Engineer: The target is a type II toxin-antitoxin system RelE/ParE family toxin from Bacteroidota.

Its sequence is: MEKIFEVILSSTAIDSYEAIVEQIHARWGEKVANKFELKAFKTLEILKDKPFVFKEIDNYPNLRKGLVNKNCSFFYEVSSSQVQILFFWDNRQEPLFNE

The starting minibinder is: SEIVDALLGVQIALIDARRRGAGLDEKQVVLERLRDVLREHADSTEVVAKLMIRELVERAEKLLEGSTDSPAARERYRRVYEEVKRLAAAIEAN

Predicted starting complex, target first:
Amino acid sequence: MEKIFEVILSSTAIDSYEAIVEQIHARWGEKVANKFELKAFKTLEILKDKPFVFKEIDNYPNLRKGLVNKNCSFFYEVSSSQVQILFFWDNRQEPLFNE
Amino acid sequence: SEIVDALLGVQIALIDARRRGAGLDEKQVVLERLRDVLREHADSTEVVAKLMIRELVERAEKLLEGSTDSPAARERYRRVYEEVKRLAAAIEAN
């Protein structure tokens, strides 16, 4: 029997997520933006029963850095029965790297 | 918080400049904006801000390393980058 965690988005997480989706939409259109959103949703669903699947952040107990894809990370805190998403972050590299 | 909102603004500006293929002089303007944010919030202890600053400093370094701009443009950018790095280290230590 696996423990289920409640996934909660902070206001900063909502704001940063929306900014990223907006930039993806502007650059690559609605279909790519929708694919990103589906991937983000599925990634956050994993955290409900596997909150420790992503790497710990050095010097910050209970904080972890997750990936939606190779270009977008997010940071979250795990407490007793909650996962709080702190913010999403676009890691897009110089044009010589893939998204 | 004010610092977090400002840092998100800086990130968006850097992404936009990269998307447009902007040269280092234009990216330097965004880095100067980051420097000013760090100066204004030098006493911050916010963990979210510290994490964002780490990401931005790493990004700023990679923009310099990957640049083919003139030596003069690279030196102007480097001076701002070194100041940003110093300010970031001070905030990290808070």

Analyst: All the structures and binding effects here are computed predictions, not laboratory measurements.

Engineer: The first trial puts R59Q/K62S into the binder. Arg59 hydrogen-bonds to the backbone of target Arg92, and Lys62 grazes target Gln93. What happens?

Analyst: The variant scores above the start and becomes the working design. Gln59 bonds to the backbone of target Asp90, while Ser62 still only grazes Gln93. Shedding positive charge near target Arg92 may help, but neither mutation can be credited alone.

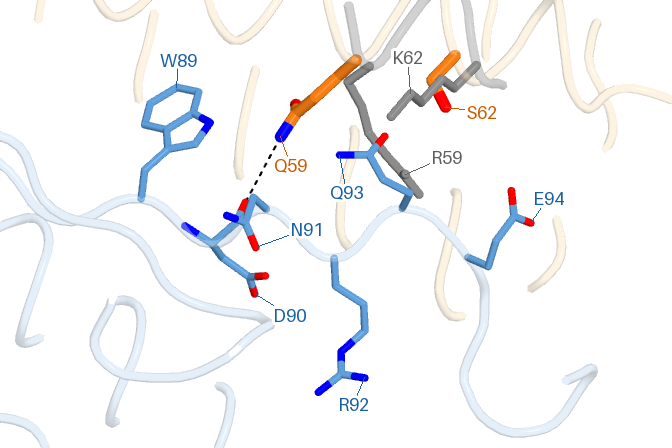
R59Q/K62S is shown with old side chains in gray, new ones in orange, and target residues including Asp90, Arg92 and Gln93 in blue. Throughout, dashed lines are the polar contacts of just the one model drawn; some don't hold up in repeat predictions, and the text doesn't count them.

Engineer: What about Q11E? In the binder's first helix, Gln11 rests against target Trp89 and hydrogen-bonds to the Asp90 backbone.

Analyst: Predicted binding is weaker, so Gln11 stays. Glutamate keeps those contacts, but it brings a negative charge beside the target's acidic Asp90, which is the likely cost.

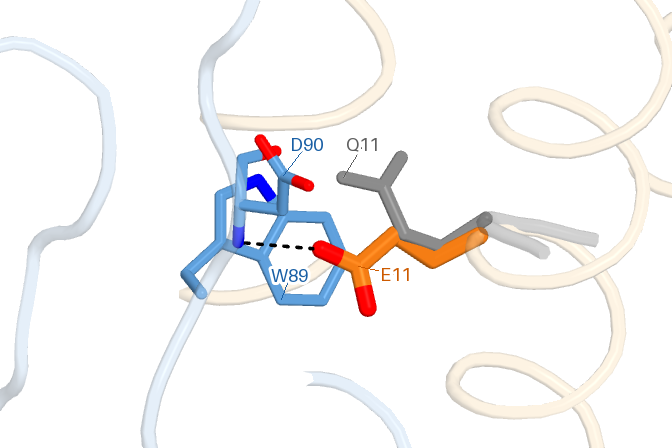
Q11E is shown beside target Trp89 and Asp90.

Engineer: Next is R19D/M52W. Arg19 lies against target Arg27, near Arg92, and forms a salt bridge with Asp90. Met52, in the binder's third helix, touches target Phe87 and Trp89.

Analyst: That scores below the working design. Asp19 makes a backbone hydrogen bond with target Arg27, and Trp52 additionally reaches target Thr12 and Ser16, but binder Gln11 loses its bond to Asp90. The bulky tryptophan may nudge the first helix, though the mutations' effects cannot be separated.

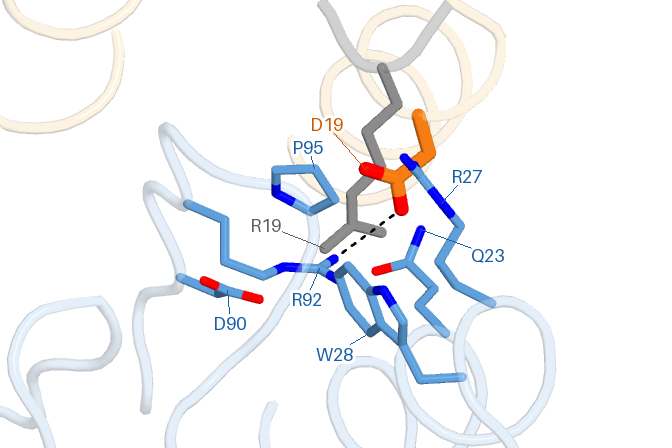
R19D is shown among target residues including Arg27, Asp90 and Arg92.

Engineer: And S62R, where the serine makes only glancing contact with target Gln93?

Analyst: Predicted binding is about the same, and Ser62 is kept. Arginine also just brushes Gln93, which suggests that this position is peripheral.

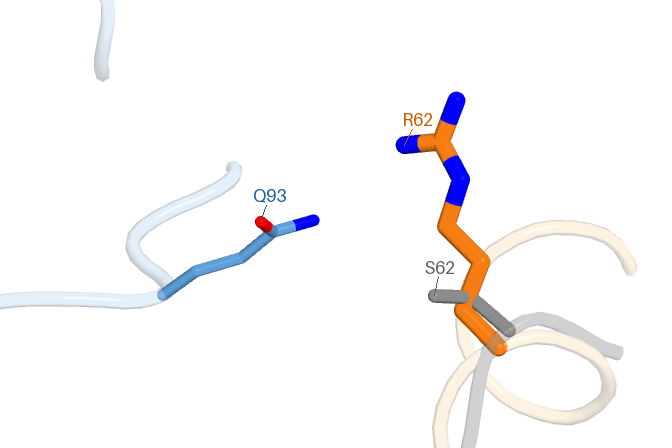
S62R is shown next to target Gln93.

Engineer: G21Y replaces a binder loop glycine that scarcely reaches target Asn98. How does it fare?

Analyst: It scores level with the working design, so glycine remains. Tyr21 leans on target Pro95 and hydrogen-bonds to the Leu96 backbone, yet these added contacts bring no evident benefit.

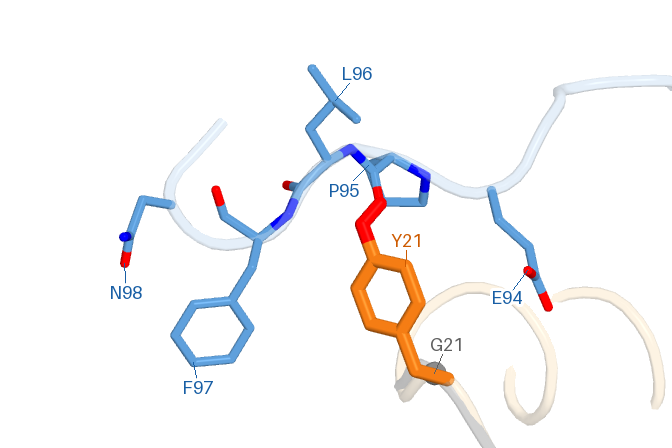
G21Y is shown with the target stretch from Glu94 to Asn98.

Engineer: In the binder's fourth helix, Glu92 hydrogen-bonds to target Tyr60. What does E92Q do?

Analyst: The predicted effect is strongly negative. Gln92 hardly meets Tyr60, and binder Arg54 loses both its contact with that ring and its bond to the backbone of target Asp58. A carboxylate accepts hydrogen bonds more strongly than an amide, so Glu92 may hold this target loop in position.

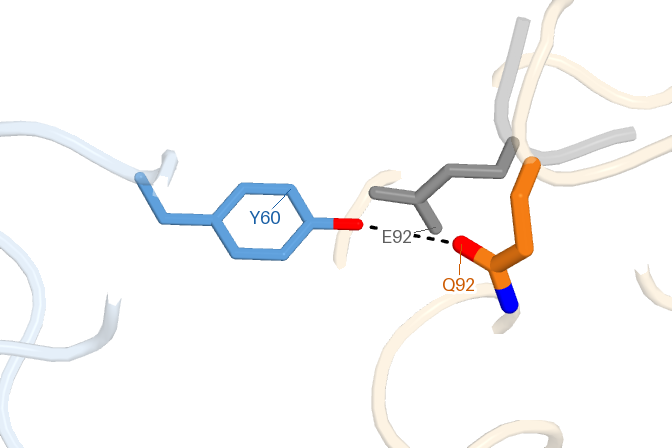
E92Q is shown beside target Tyr60.

Engineer: Then comes M52V/E55W, both in the third helix. Met52 sits on target Phe87 and Trp89, while Glu55 forms a salt bridge with target Lys65 and touches Phe75 and Trp89.

Analyst: This scores far below the working design. The binder cannot be placed reliably, so there are no new contacts to describe. Losing the charge pair, crowding the site with tryptophan and shortening residue 52 could each contribute.

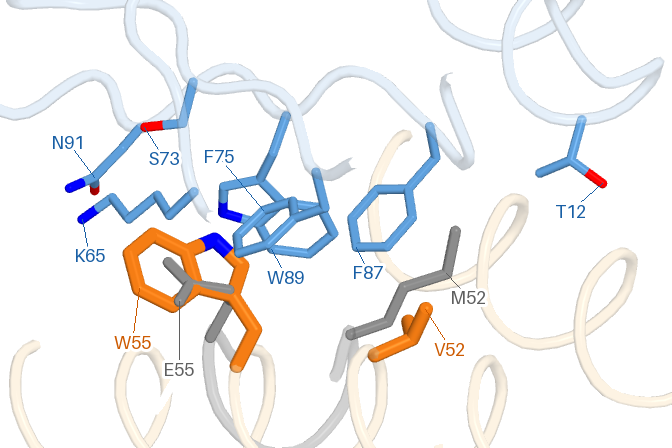
M52V/E55W is shown with target residues including Lys65, Phe75, Phe87 and Trp89.

Engineer: How about R19Y/M52D? It changes the arginine by target Arg27 and Asp90, and the methionine on target Phe87 and Trp89.

Analyst: Predicted binding is far weaker, and the modelled arrangement is too uncertain to interpret. Burying aspartate against aromatic rings is plausibly costly, although the tyrosine may share the blame.

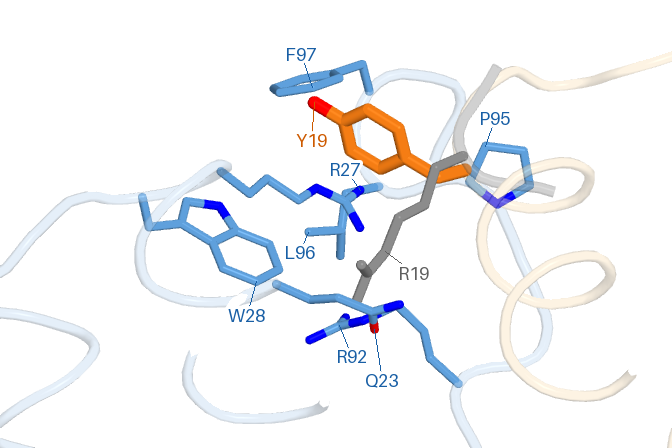
R19Y is laid onto the earlier design's pose, near target residues including Arg27, Trp28 and Arg92.

Engineer: E55I/Q59Y replaces the glutamate paired with target Lys65 and the glutamine bonded to the backbone of target Asp90. What is the result?

Analyst: It has a large negative predicted effect. Ile55 contacts target Phe75, Phe87 and Trp89, and Tyr59 also meets Trp89. However, the salt bridge is gone, as are the bonds from binder positions 11 and 59 to Asp90. Extra hydrophobic contact apparently cannot replace those polar links.

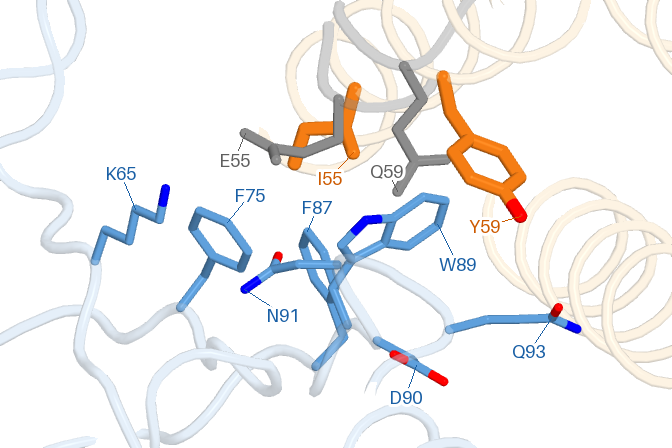
E55I/Q59Y is shown with target residues including Lys65, Phe75, Trp89 and Asp90.

Engineer: Back in the first helix, what about R18I? Arg18 hydrogen-bonds to the backbone of target Arg92 and touches Gln93.

Analyst: Predicted binding is stronger, and R18I joins the working design. Ile18 gives up the hydrogen bond but lies along target Arg92, Gln93 and Glu94. Binder Gln59 and Ser62 gain hydrogen bonds to target Trp89 and Gln93, respectively. A compact, uncharged side chain probably lets this loop settle closer.

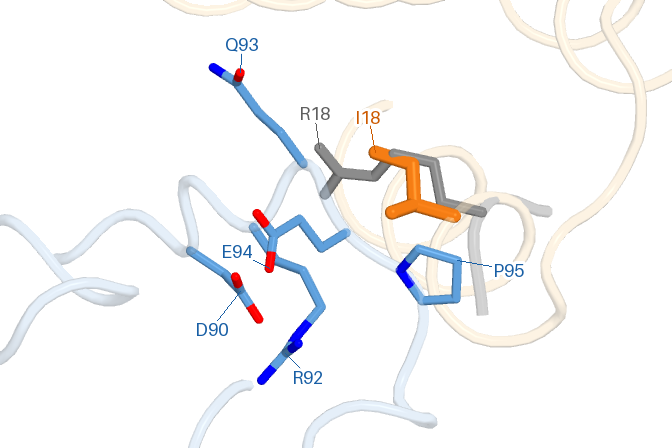
R18I is shown against target residues including Arg92, Gln93 and Glu94.

Engineer: Next is E55S by itself, at the glutamate that pairs with target Lys65 and lies against Phe75 and Trp89.

Analyst: The variant scores far below the working design. Serine keeps only the Trp89 contact. Because this mutation comes alone, it points directly to Glu55, whose reach and charge both seem useful.

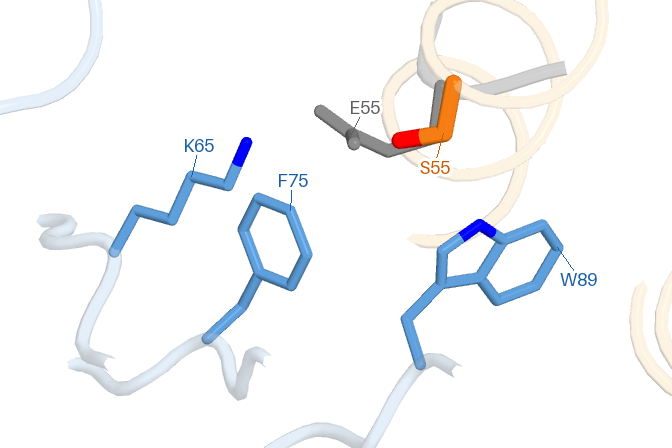
E55S is shown with target Lys65, Phe75 and Trp89.

Engineer: What follows from I15Q/R19D? In the current working design, Ile15 touches target Asp90 and Arg92, and Arg19 now rests on target Leu96.

Analyst: Predicted binding is much weaker. The binder shifts, neither new residue holds a stable contact with the target, and binder Gln11 leaves target Trp89 and Asp90. Losing the nonpolar support of Ile15 may unseat the helix, but Asp19 could contribute too.

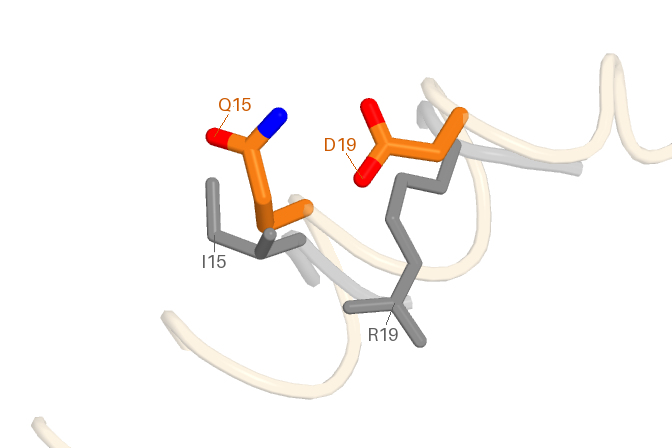
I15Q/R19D is shown with the old binder laid onto the new pose and no target residue near enough to draw.

Engineer: And R19P/E55D? That changes the arginine on target Leu96 and the glutamate on target Lys65, Phe75 and Trp89.

Analyst: The predicted effect is strongly negative. Pro19 touches target Arg27, and Asp55 hydrogen-bonds to Trp89 but loses Lys65 and Phe75. Aspartate appears too short for the salt bridge despite having the same charge. Proline may also distort the first helix, so the cause is not isolated.

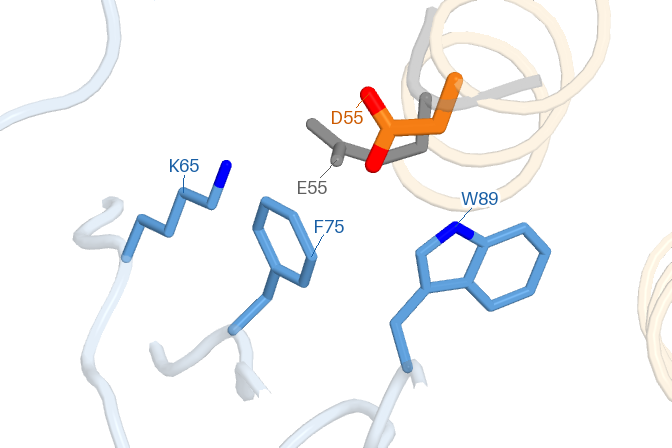
E55D is shown with target Lys65, Phe75 and Trp89.

Engineer: Now take Q11H/R19G. Gln11 touches target Trp89 and bonds to the Asp90 backbone, while Arg19 lies on target Leu96.

Analyst: The pair scores above the working design, and both mutations are carried forward. His11 keeps the glutamine's contacts and also presses against Asp90. Gly19 makes a backbone hydrogen bond with target Arg27, which gains a salt bridge to binder Asp16. Histidine may fit more snugly, and removing the binder's arginine may let Arg27 approach, but their shares are unknown.

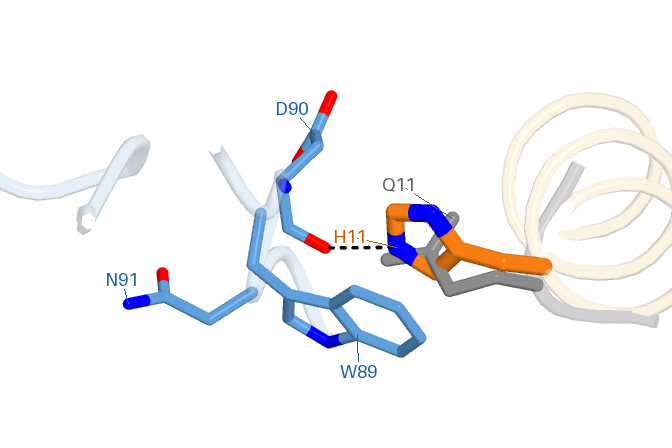
Q11H is shown beside target Trp89, Asp90 and Asn91.

Engineer: What does L51F do? In the third helix, Leu51 nestles among target Ile57, Tyr60 and Phe87.

Analyst: It makes predicted binding far weaker. Phe51 reaches the target's Leu63 and Phe75 but loses Phe87. Hydrogen bonds from binder Arg54 to target Asp58 and from binder Gln59 to target Trp89 also disappear. The ring is probably too bulky to fit without disturbing its neighbors.

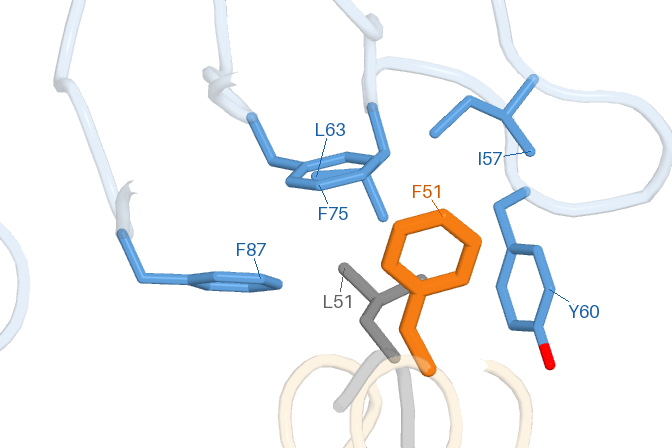
L51F is shown among target Ile57, Tyr60, Leu63, Phe75 and Phe87.

Engineer: L56F makes the same exchange at a leucine that touches target Trp89. How does that compare?

Analyst: Here the predicted effect is roughly neutral, and Leu56 stays. Phe56 still touches Trp89, and new hydrogen bonds from the first helix bring no net gain. This site seems to have room for a ring without needing one.

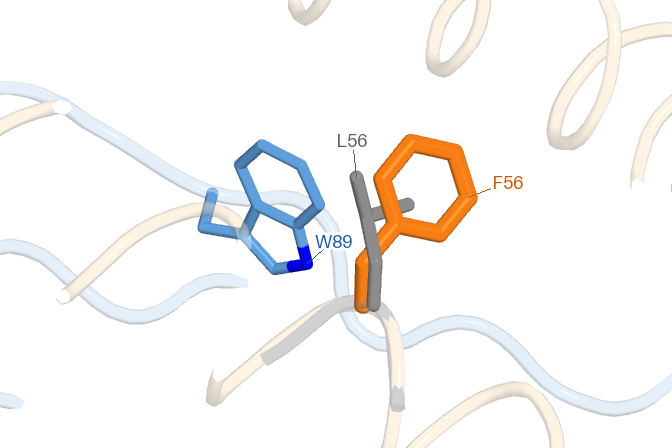
L56F is shown next to target Trp89.

Engineer: What about S62N, now that Ser62 both touches and hydrogen-bonds to target Gln93?

Analyst: It scores about even with the working design, which keeps serine. Asparagine holds the contact without the hydrogen bond, suggesting that this bond contributes little.

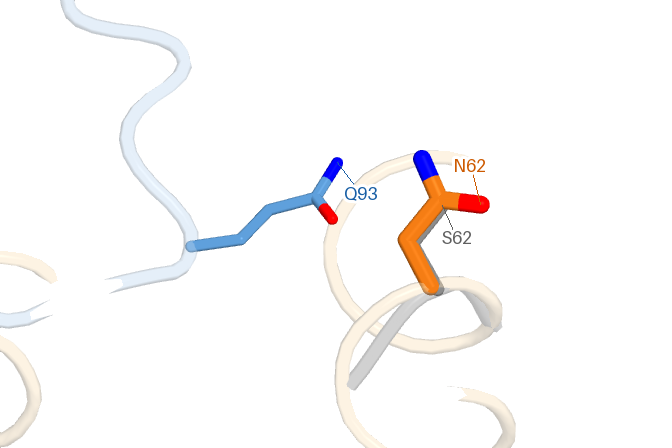
S62N is shown beside target Gln93.

Engineer: I15V trims a side chain that currently contacts target Gln23, Asp90 and Arg92. What changes?

Analyst: Predicted binding is essentially unchanged, and Ile15 is retained. Valine loses Arg92 but keeps Gln23 and Asp90, so a smaller branched, nonpolar residue appears sufficient.

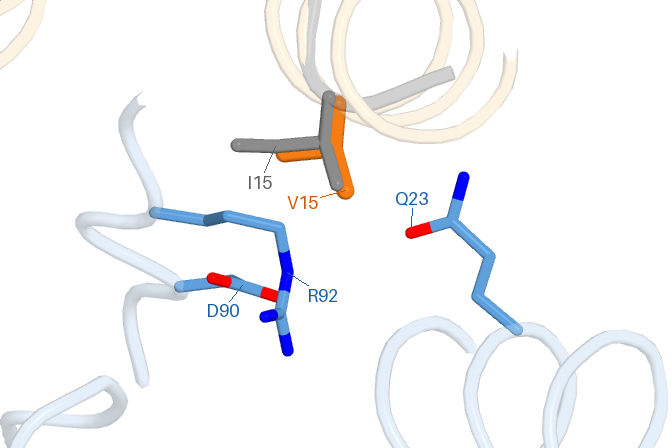
I15V is shown with target Gln23, Asp90 and Arg92.

Engineer: And H11F? His11 lies against target Trp89 and Asp90 and hydrogen-bonds to the latter's backbone.

Analyst: That scores below the working design, so His11 remains. Phenylalanine touches the same residues and adds target Ile20, but its ring cannot make the hydrogen bond. Binder Arg54 also loses its hold on target Asp58 and Tyr60. Together with Q11E, this suggests that position 11 suits a hydrogen-bond donor without negative charge.

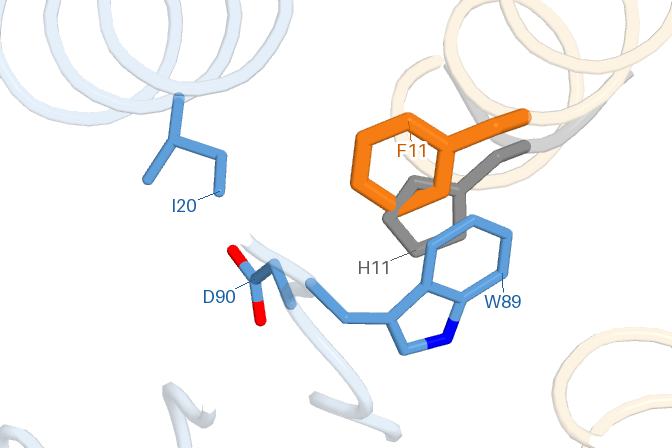
H11F is shown with target Ile20, Trp89 and Asp90.

Engineer: Which design is best overall?

Analyst: The one carrying Q11H/R18I/R19G/R59Q/K62S. It scores far above the start, and its interface is predicted with confidence.

Its sequence is: SEIVDALLGVHIALIDAIGRGAGLDEKQVVLERLRDVLREHADSTEVVAKLMIRELVEQAESLLEGSTDSPAARERYRRVYEEVKRLAAAIEAN

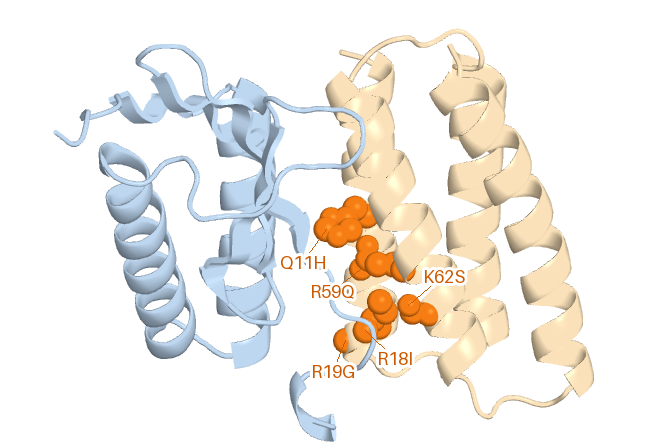
The whole final complex is shown with the target in pale blue, the binder in pale orange, and side chains that differ from the start as orange spheres.

Engineer: So what does this target want from a binder?

Analyst: The predictions favor a third helix that covers target Phe87 and Trp89 with medium-sized hydrophobic residues, notably Leu51 and Met52, although Met52 is never changed alone. Beside them, binder Glu55 supplies a negative charge with enough reach for target Lys65. Binder Glu92 is likewise favored as the partner of target Tyr60.

Along the target's Asp90 to Glu94 stretch, the predictions favor uncharged hydrogen-bonding residues at binder positions 11 and 59, such as histidine and glutamine, and branched nonpolar ones at 15 and 18. Glycine at 19 accompanies a salt bridge from binder Asp16 to target Arg27. Binder positions 21, 56 and 62 tolerate the alternatives tried.

The changes to avoid are an acid or phenylalanine at 11, a bulky ring at 51, an amide at 92, and replacing Glu55. Added contacts are a poor guide on their own, since several variants that touch new target residues while giving up polar links are predicted to bind more weakly.